Mutating a nanobody against a DUF1659 protein

The starting design is a nanobody that sits against helices and neighboring strands of a DUF1659 domain-containing protein from Lactobacillaceae.

Target: MKKTWIKANATYTMVGAGHEKGLRRNFTNVVEDVSDEQLTKFGAVLADLSGDSFEKVVVNNATIIAE

Starting nanobody: EVQLVESGGGLVQAGDSLRLSCTASGRISSDSFMAWFRQAPGKEREFVSVILLGFSAADYADSVRGRFSISADSAKNTVYLQMNSLKPEDTAVYYCAVERDPDSTRLRYPSDYKHWGQGTQVTVSS

Modelled complex:
Amino acid sequence: MKKTWIKANATYTMVGAGHEKGLRRNFTNVVEDVSDEQLTKFGAVLADLSGDSFEKVVVNNATIIAE
Amino acid sequence: EVQLVESGGGLVQAGDSLRLSCTASGRISSDSFMAWFRQAPGKEREFVSVILLGFSAADYADSVRGRFSISADSAKNTVYLQMNSLKPEDTAVYYCAVERDPDSTRLRYPSDYKHWGQGTQVTVSS
């Protein structure tokens, strides 16, 4: 069994006036070893720039498992 | 100590493109934010764009979204600002900056940045 990481993205959910149900913003080319601190910090920056609140971030990783 | 040097400014016509570079001469953590600001005569320094180096995630002020693109080349310790579809209101001195404190979250404000370059002039004629 051989695992090979391919890629990741991070999807932020922002909530605020005009976005009460959540606005999703997707960021590609996330590194494999991205830290919780980096993710949280960027979410806070997005919130500051838009005036919305950062609700959550979901990181999706793609990994191949092959023989 | 980090020193920042901007380059690539100049005089162009409306609709043209320019690419600014900011090279750091020192160690910058891969989880640091770097940003571009600009200052037109008689105005305060204005946020343009920010990038998280190790993650390459970026965001922009609304006035430049869709026209400007920030990127980084970690191997060269360099951050770029590609400016397309330039307008006369983009005329300003453009500054590159590195965040003051890793815990800072209000990175649209100049006070949250520790190191600044000397700036490069961009002039867009109509």

Its CDR2 loop covers a hydrophobic patch around target Phe42, CDR1 lies alongside, and CDR3 reaches target Lys41 and Asp48. The structures and binding effects here, however plausible, are computed rather than measured. Numbering is sequential along each chain. Mutated residues are the binder's, and the residues they touch are the target's.

1. Problem: Ala58 grazes Phe27 and Phe42, Asp59 salt-bridges Arg25, and Pro102's backbone hydrogen-bonds to Lys41. What would you anticipate from Ala58 to Phe, Asp59 to Met and Pro102 to Leu? Solution: A predicted decline, with no reliable placement on the target. Losing the salt bridge may contribute.

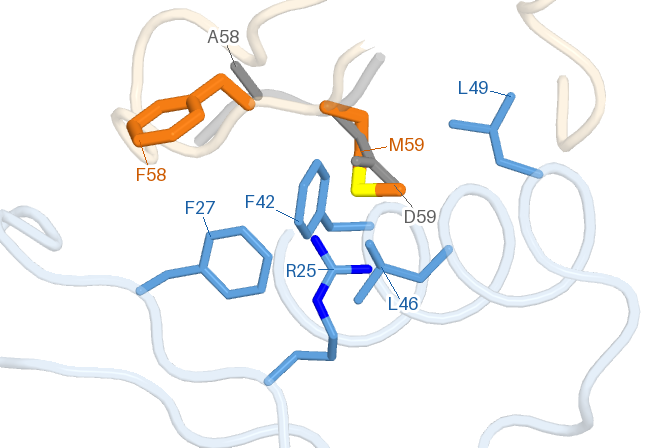
Asp59 to Met and Ala58 to Phe near Arg25 and Phe42, with old side chains gray, new ones orange and target residues blue. These views use one predicted model apiece and draw its polar contacts as dashes; some don't hold up in repeat predictions, and the text doesn't count them.

2. Problem: Phe33 rests against Lys41, Phe42 and Val45, while Gly54 skims Val31 and Gln38. How is binding affected by Phe33 to Asn and Gly54 to Ala? Solution: Negatively, in the prediction. The complex is uncertain, but small, polar asparagine probably cannot replace the ring's packing.

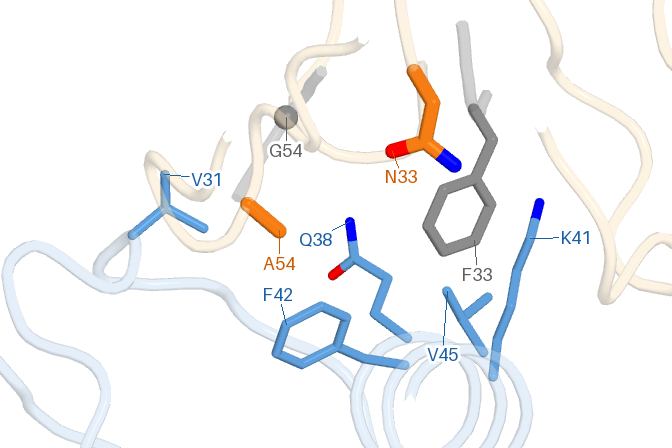
Phe33 to Asn and Gly54 to Ala near target Gln38, Phe42 and Val45.

3. Problem: Phe55 nestles among Ala10, Val30, Val34, Leu39 and Phe42; Ser56 has no lasting partner. Does Phe55 to Met with Ser56 to Arg outperform the start? Solution: Yes, by a large predicted margin, and this becomes the working design. Met55 trades Ala10 for Tyr12 and Gln38, while Arg56 touches Val31 and hydrogen-bonds to Asn29's backbone. Methionine's flexibility, arginine's reach or both may help.

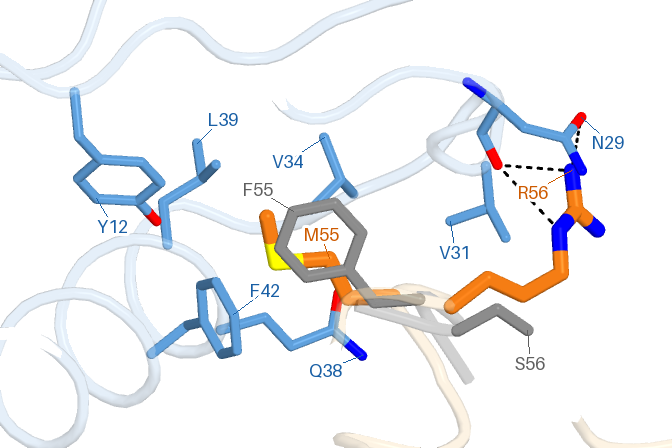
Phe55 to Met and Ser56 to Arg near target Tyr12, Asn29 and Val31.

4. Problem: Ala58 brushes Phe27 and Phe42, and Thr105 meets Ala44. Is affinity gained or lost with Ala58 to Leu and Thr105 to Tyr? Solution: A large loss is predicted. No dependable structure emerges; the bulkier side chains may crowd the interface.

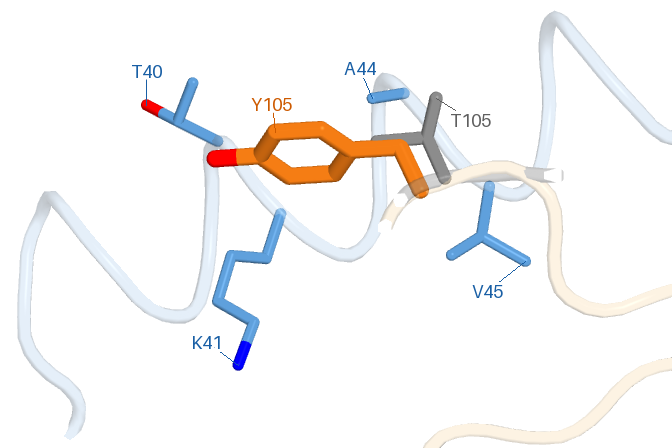
Thr105 to Tyr near target Lys41 and Ala44.

5. Problem: Ser30 grazes Gln38, Pro102's backbone bonds to Lys41, and Arg108 touches Leu49 while holding Asp48 by a salt bridge and hydrogen bond. What are Ser30 to Asp, Pro102 to Lys and Arg108 to Phe likely to do? Solution: Greatly diminish predicted binding. Asp30 and Lys102 preserve the old contacts, but Phe108 offers only packing. Losing those bonds to Asp48 probably hurts, as may losing binder Asp31's hydrogen bond to Gln38 and binder Glu99's salt bridge to Lys41.

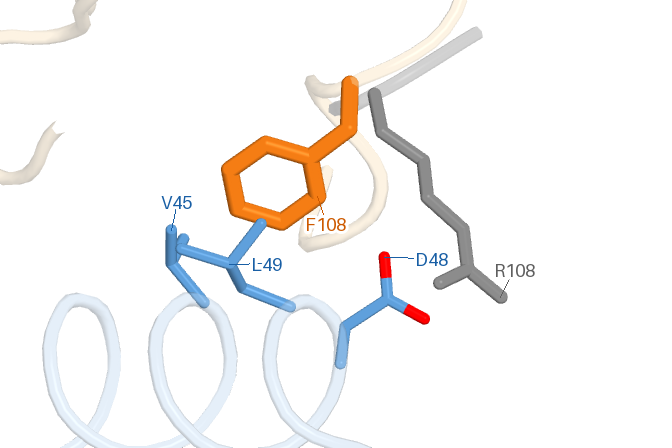
Arg108 to Phe near target Asp48 and Leu49.

6. Problem: Phe33 covers Lys41, Phe42 and Val45, and Ala57 meets Phe42. Would Phe33 to Trp with Ala57 to Ser bind more weakly or more strongly? Solution: More strongly, as modelled, and both are kept. Trp33 has the same partners, perhaps covering them more fully, and Ser57 adds Phe27. Binder Arg108 gains a hydrogen bond to Leu49's backbone, though binder Glu99 loses its salt bridge.

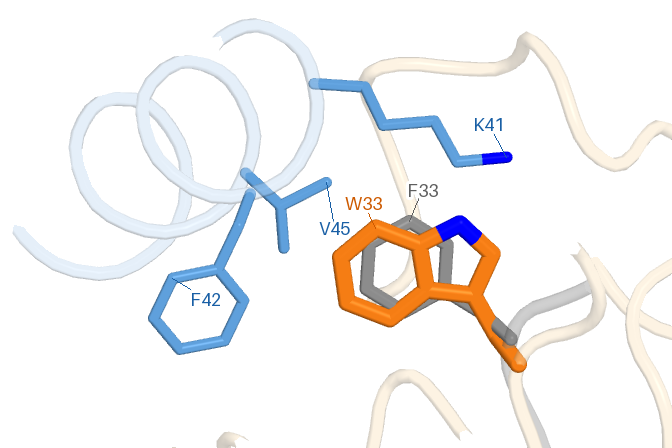
Phe33 to Trp near target Lys41, Phe42 and Val45.

7. Problem: Val50 scarcely reaches Leu49, Asp103 lies near the similarly charged Glu37, and Asp112 has no regular partner. What would you expect from Val50 to Leu, Asp103 to Arg and Asp112 to Glu? Solution: A predicted improvement, so all three join the working design. Leu50 reaches Val45, while Arg103 and Glu112 make no lasting contact. Binder Arg106 gains a salt bridge to Asp48, although binder Pro102 and Arg108 lose hydrogen bonds. Fuller packing and less repulsion are plausible reasons.

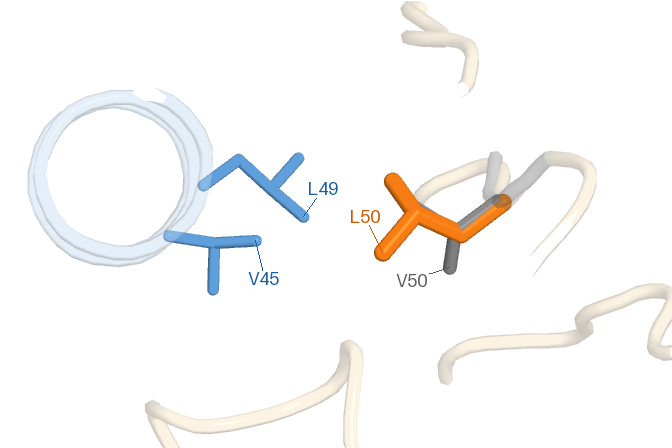
Val50 to Leu near target Val45 and Leu49.

8. Problem: Gly54 skims Val31 and Gln38, and Met55 fills the patch from Tyr12 to Phe42. How do Gly54 to Asp and Met55 to Phe affect binding? Solution: Very negatively, by prediction, with no trustworthy complex. The loop may need glycine's compactness and methionine's pliability.

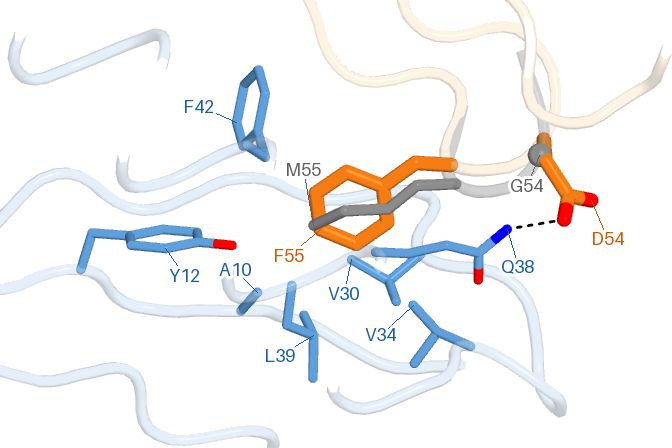
Met55 to Phe and Gly54 to Asp near target Tyr12, Gln38 and Phe42.

9. Problem: Gly54 borders Val31 and Gln38, and Arg106 salt-bridges Asp48. Does Gly54 to Ser with Arg106 to Glu outperform the working design? Solution: No, it is predicted to fall far short. Its placement is unresolved, but glutamate would plausibly repel Asp48.

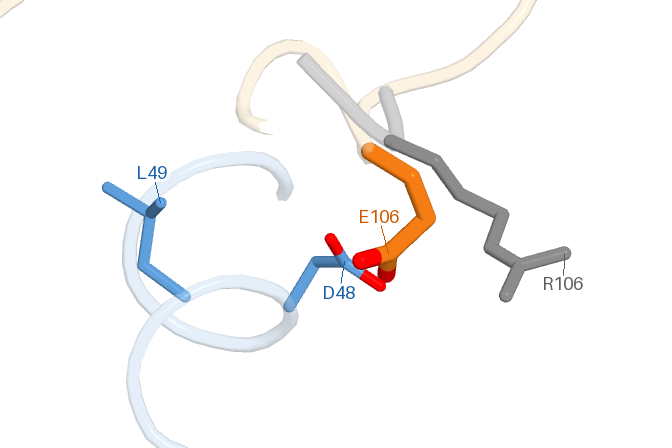
Arg106 to Glu, overlaid on the earlier pose, near target Asp48 and Leu49.

10. Problem: Asp31's backbone bonds to Lys41, and Asp59 pairs with Arg25 while touching Leu46 and Leu49. Do Asp31 to Thr and Asp59 to Pro raise or lower affinity? Solution: Predicted affinity drops steeply. Thr31 meets Gln38, and Pro59 adds Phe42. New hydrogen bonds elsewhere apparently cannot offset the missing salt bridge and Lys41 bond.

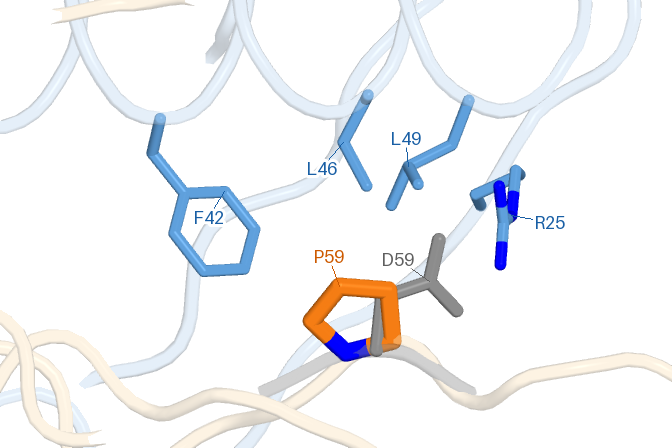
Asp59 to Pro near target Arg25, Phe42 and Leu46.

11. Problem: Leu50 presses on Val45, Ala58 brushes Phe27 and Phe42, and Ser104 grazes Val45. What are Leu50 to Glu, Ala58 to Ser and Ser104 to Pro likely to do? Solution: Sharply weaken modelled binding, leaving the contacts uncertain. A charge against hydrophobic surface may be costly, and proline could distort CDR3.

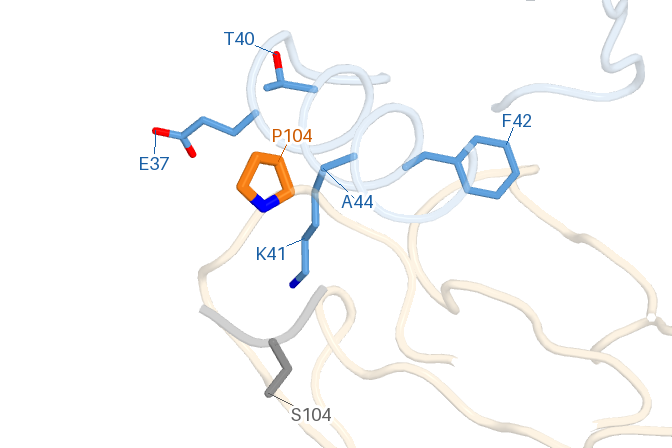
Ser104 to Pro, overlaid on the earlier pose, near target Lys41 and Ala44.

12. Problem: Leu50 and Leu107 touch Val45, and Ser57 meets Phe27 and Phe42. Would binding be weaker or stronger with Leu50 to Met, Ser57 to Leu and Leu107 to Val? Solution: Much weaker, as computed. All three retain their partners and Met50 adds Phe42, but binder Met55 loses Tyr12 and Val30. Extra bulk nearby may displace it.

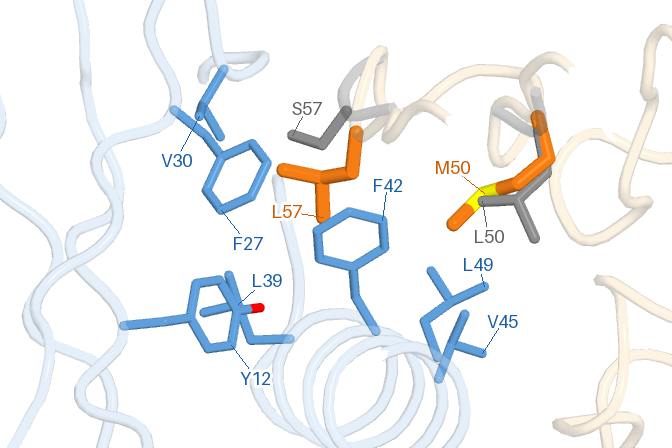
Ser57 to Leu and Leu50 to Met near target Phe27, Phe42 and Val45.

13. Problem: Met55 occupies the hydrophobic patch, Asp59 pairs with Arg25, and Ser104 skims Val45. What would you anticipate from Met55 to Arg, Asp59 to Asn and Ser104 to Thr? Solution: A large predicted decline, without a settled structure. Burying a charge while removing a salt bridge is a likely cause.

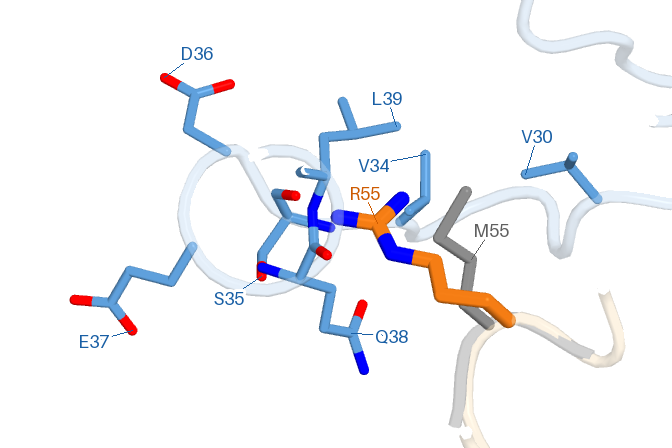
Met55 to Arg, overlaid on the earlier pose, near target Val30, Val34 and Leu39.

14. Problem: Met55 touches Tyr12, Val30, Val34, Leu39 and Phe42; Ser57 meets Phe27 and Phe42. How is binding affected by Met55 to Phe and Ser57 to Pro? Solution: It is predicted to suffer. Pro57 adds Val30 and backbone hydrogen bonds form elsewhere, but Phe55 misses Tyr12. That loss, or a stiffer loop, may outweigh the gains.

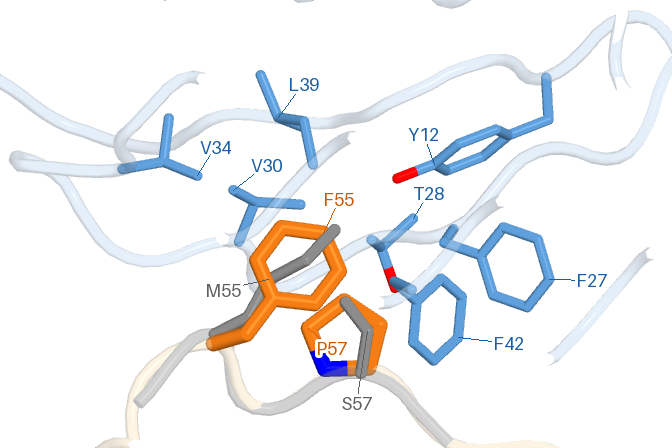
Met55 to Phe and Ser57 to Pro near target Tyr12, Phe27 and Val30.

15. Problem: Leu52 lies against Gln38 and Phe42, Arg56 bonds to Asn29's backbone, and Arg108 salt-bridges Asp48. Do Leu52 to Ile, Arg56 to Leu and Arg108 to Trp beat the working design? Solution: No, predicted binding is far poorer. The contacts cannot be read reliably, but losing both arginines' polar bonds probably matters.

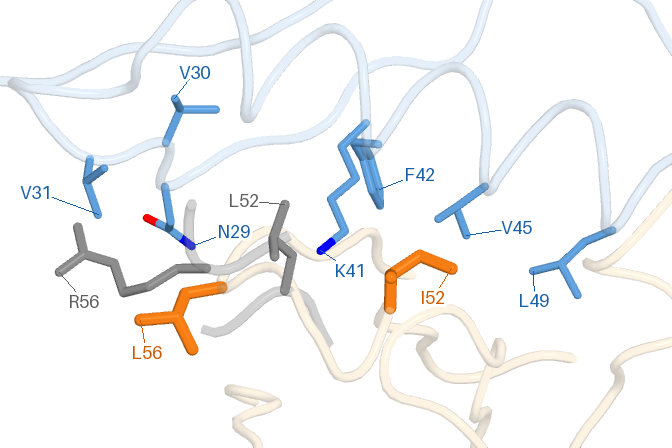
Arg56 to Leu and Leu52 to Ile near target Asn29, Val31 and Phe42.

16. Problem: Asp31's backbone bonds to Lys41, and Asp59 salt-bridges Arg25. Is affinity gained or lost with Asp31 to Asn and Asp59 to Asn? Solution: A heavy loss is expected. Asn31 hydrogen-bonds to Gln38 instead. Asn59 keeps the packing but only hydrogen-bonds to Arg25, suggesting that charge matters beyond shape.

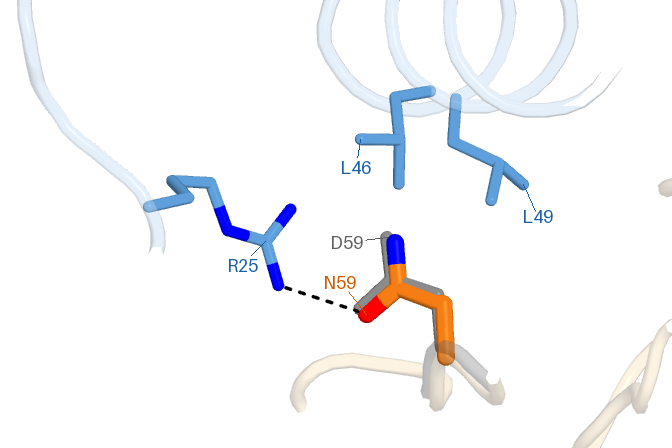
Asp59 to Asn near target Arg25, Leu46 and Leu49.

The best design comes from round 7 and is predicted to bind far better than the start, with a confidently modelled interface. It carries Phe33 to Trp, Val50 to Leu, Phe55 to Met, Ser56 to Arg, Ala57 to Ser, Asp103 to Arg and Asp112 to Glu.

Final nanobody: EVQLVESGGGLVQAGDSLRLSCTASGRISSDSWMAWFRQAPGKEREFVSLILLGMRSADYADSVRGRFSISADSAKNTVYLQMNSLKPEDTAVYYCAVERDPRSTRLRYPSEYKHWGQGTQVTVSS

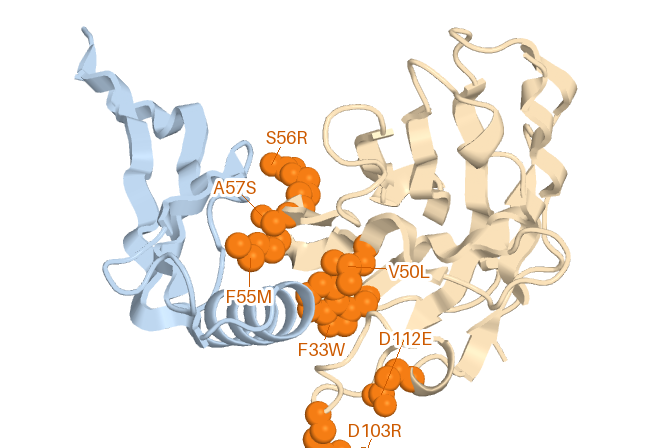
The final complex, with the target pale blue, the binder pale orange and mutated side chains as orange spheres.

The predictions favor a hydrophobic center ringed by complementary charges, though no round isolates a single mutation. In the binder, aromatic Trp33 and aliphatic Leu50, Leu52 and Leu107 cover the surface around target Phe42 and Val45, while flexible Met55 reaches target Tyr12. At the rim, binder Asp59 pairs with target Arg25, binder Arg106 and Arg108 with target Asp48, and binder Arg56 with the backbone of target Asn29.

They also favor keeping binder Gly54, Ser57 and Ala58 small. They disfavor putting charge at binder positions 50 or 55, neutralizing position 59, and replacing the rim arginines with acidic or hydrophobic side chains.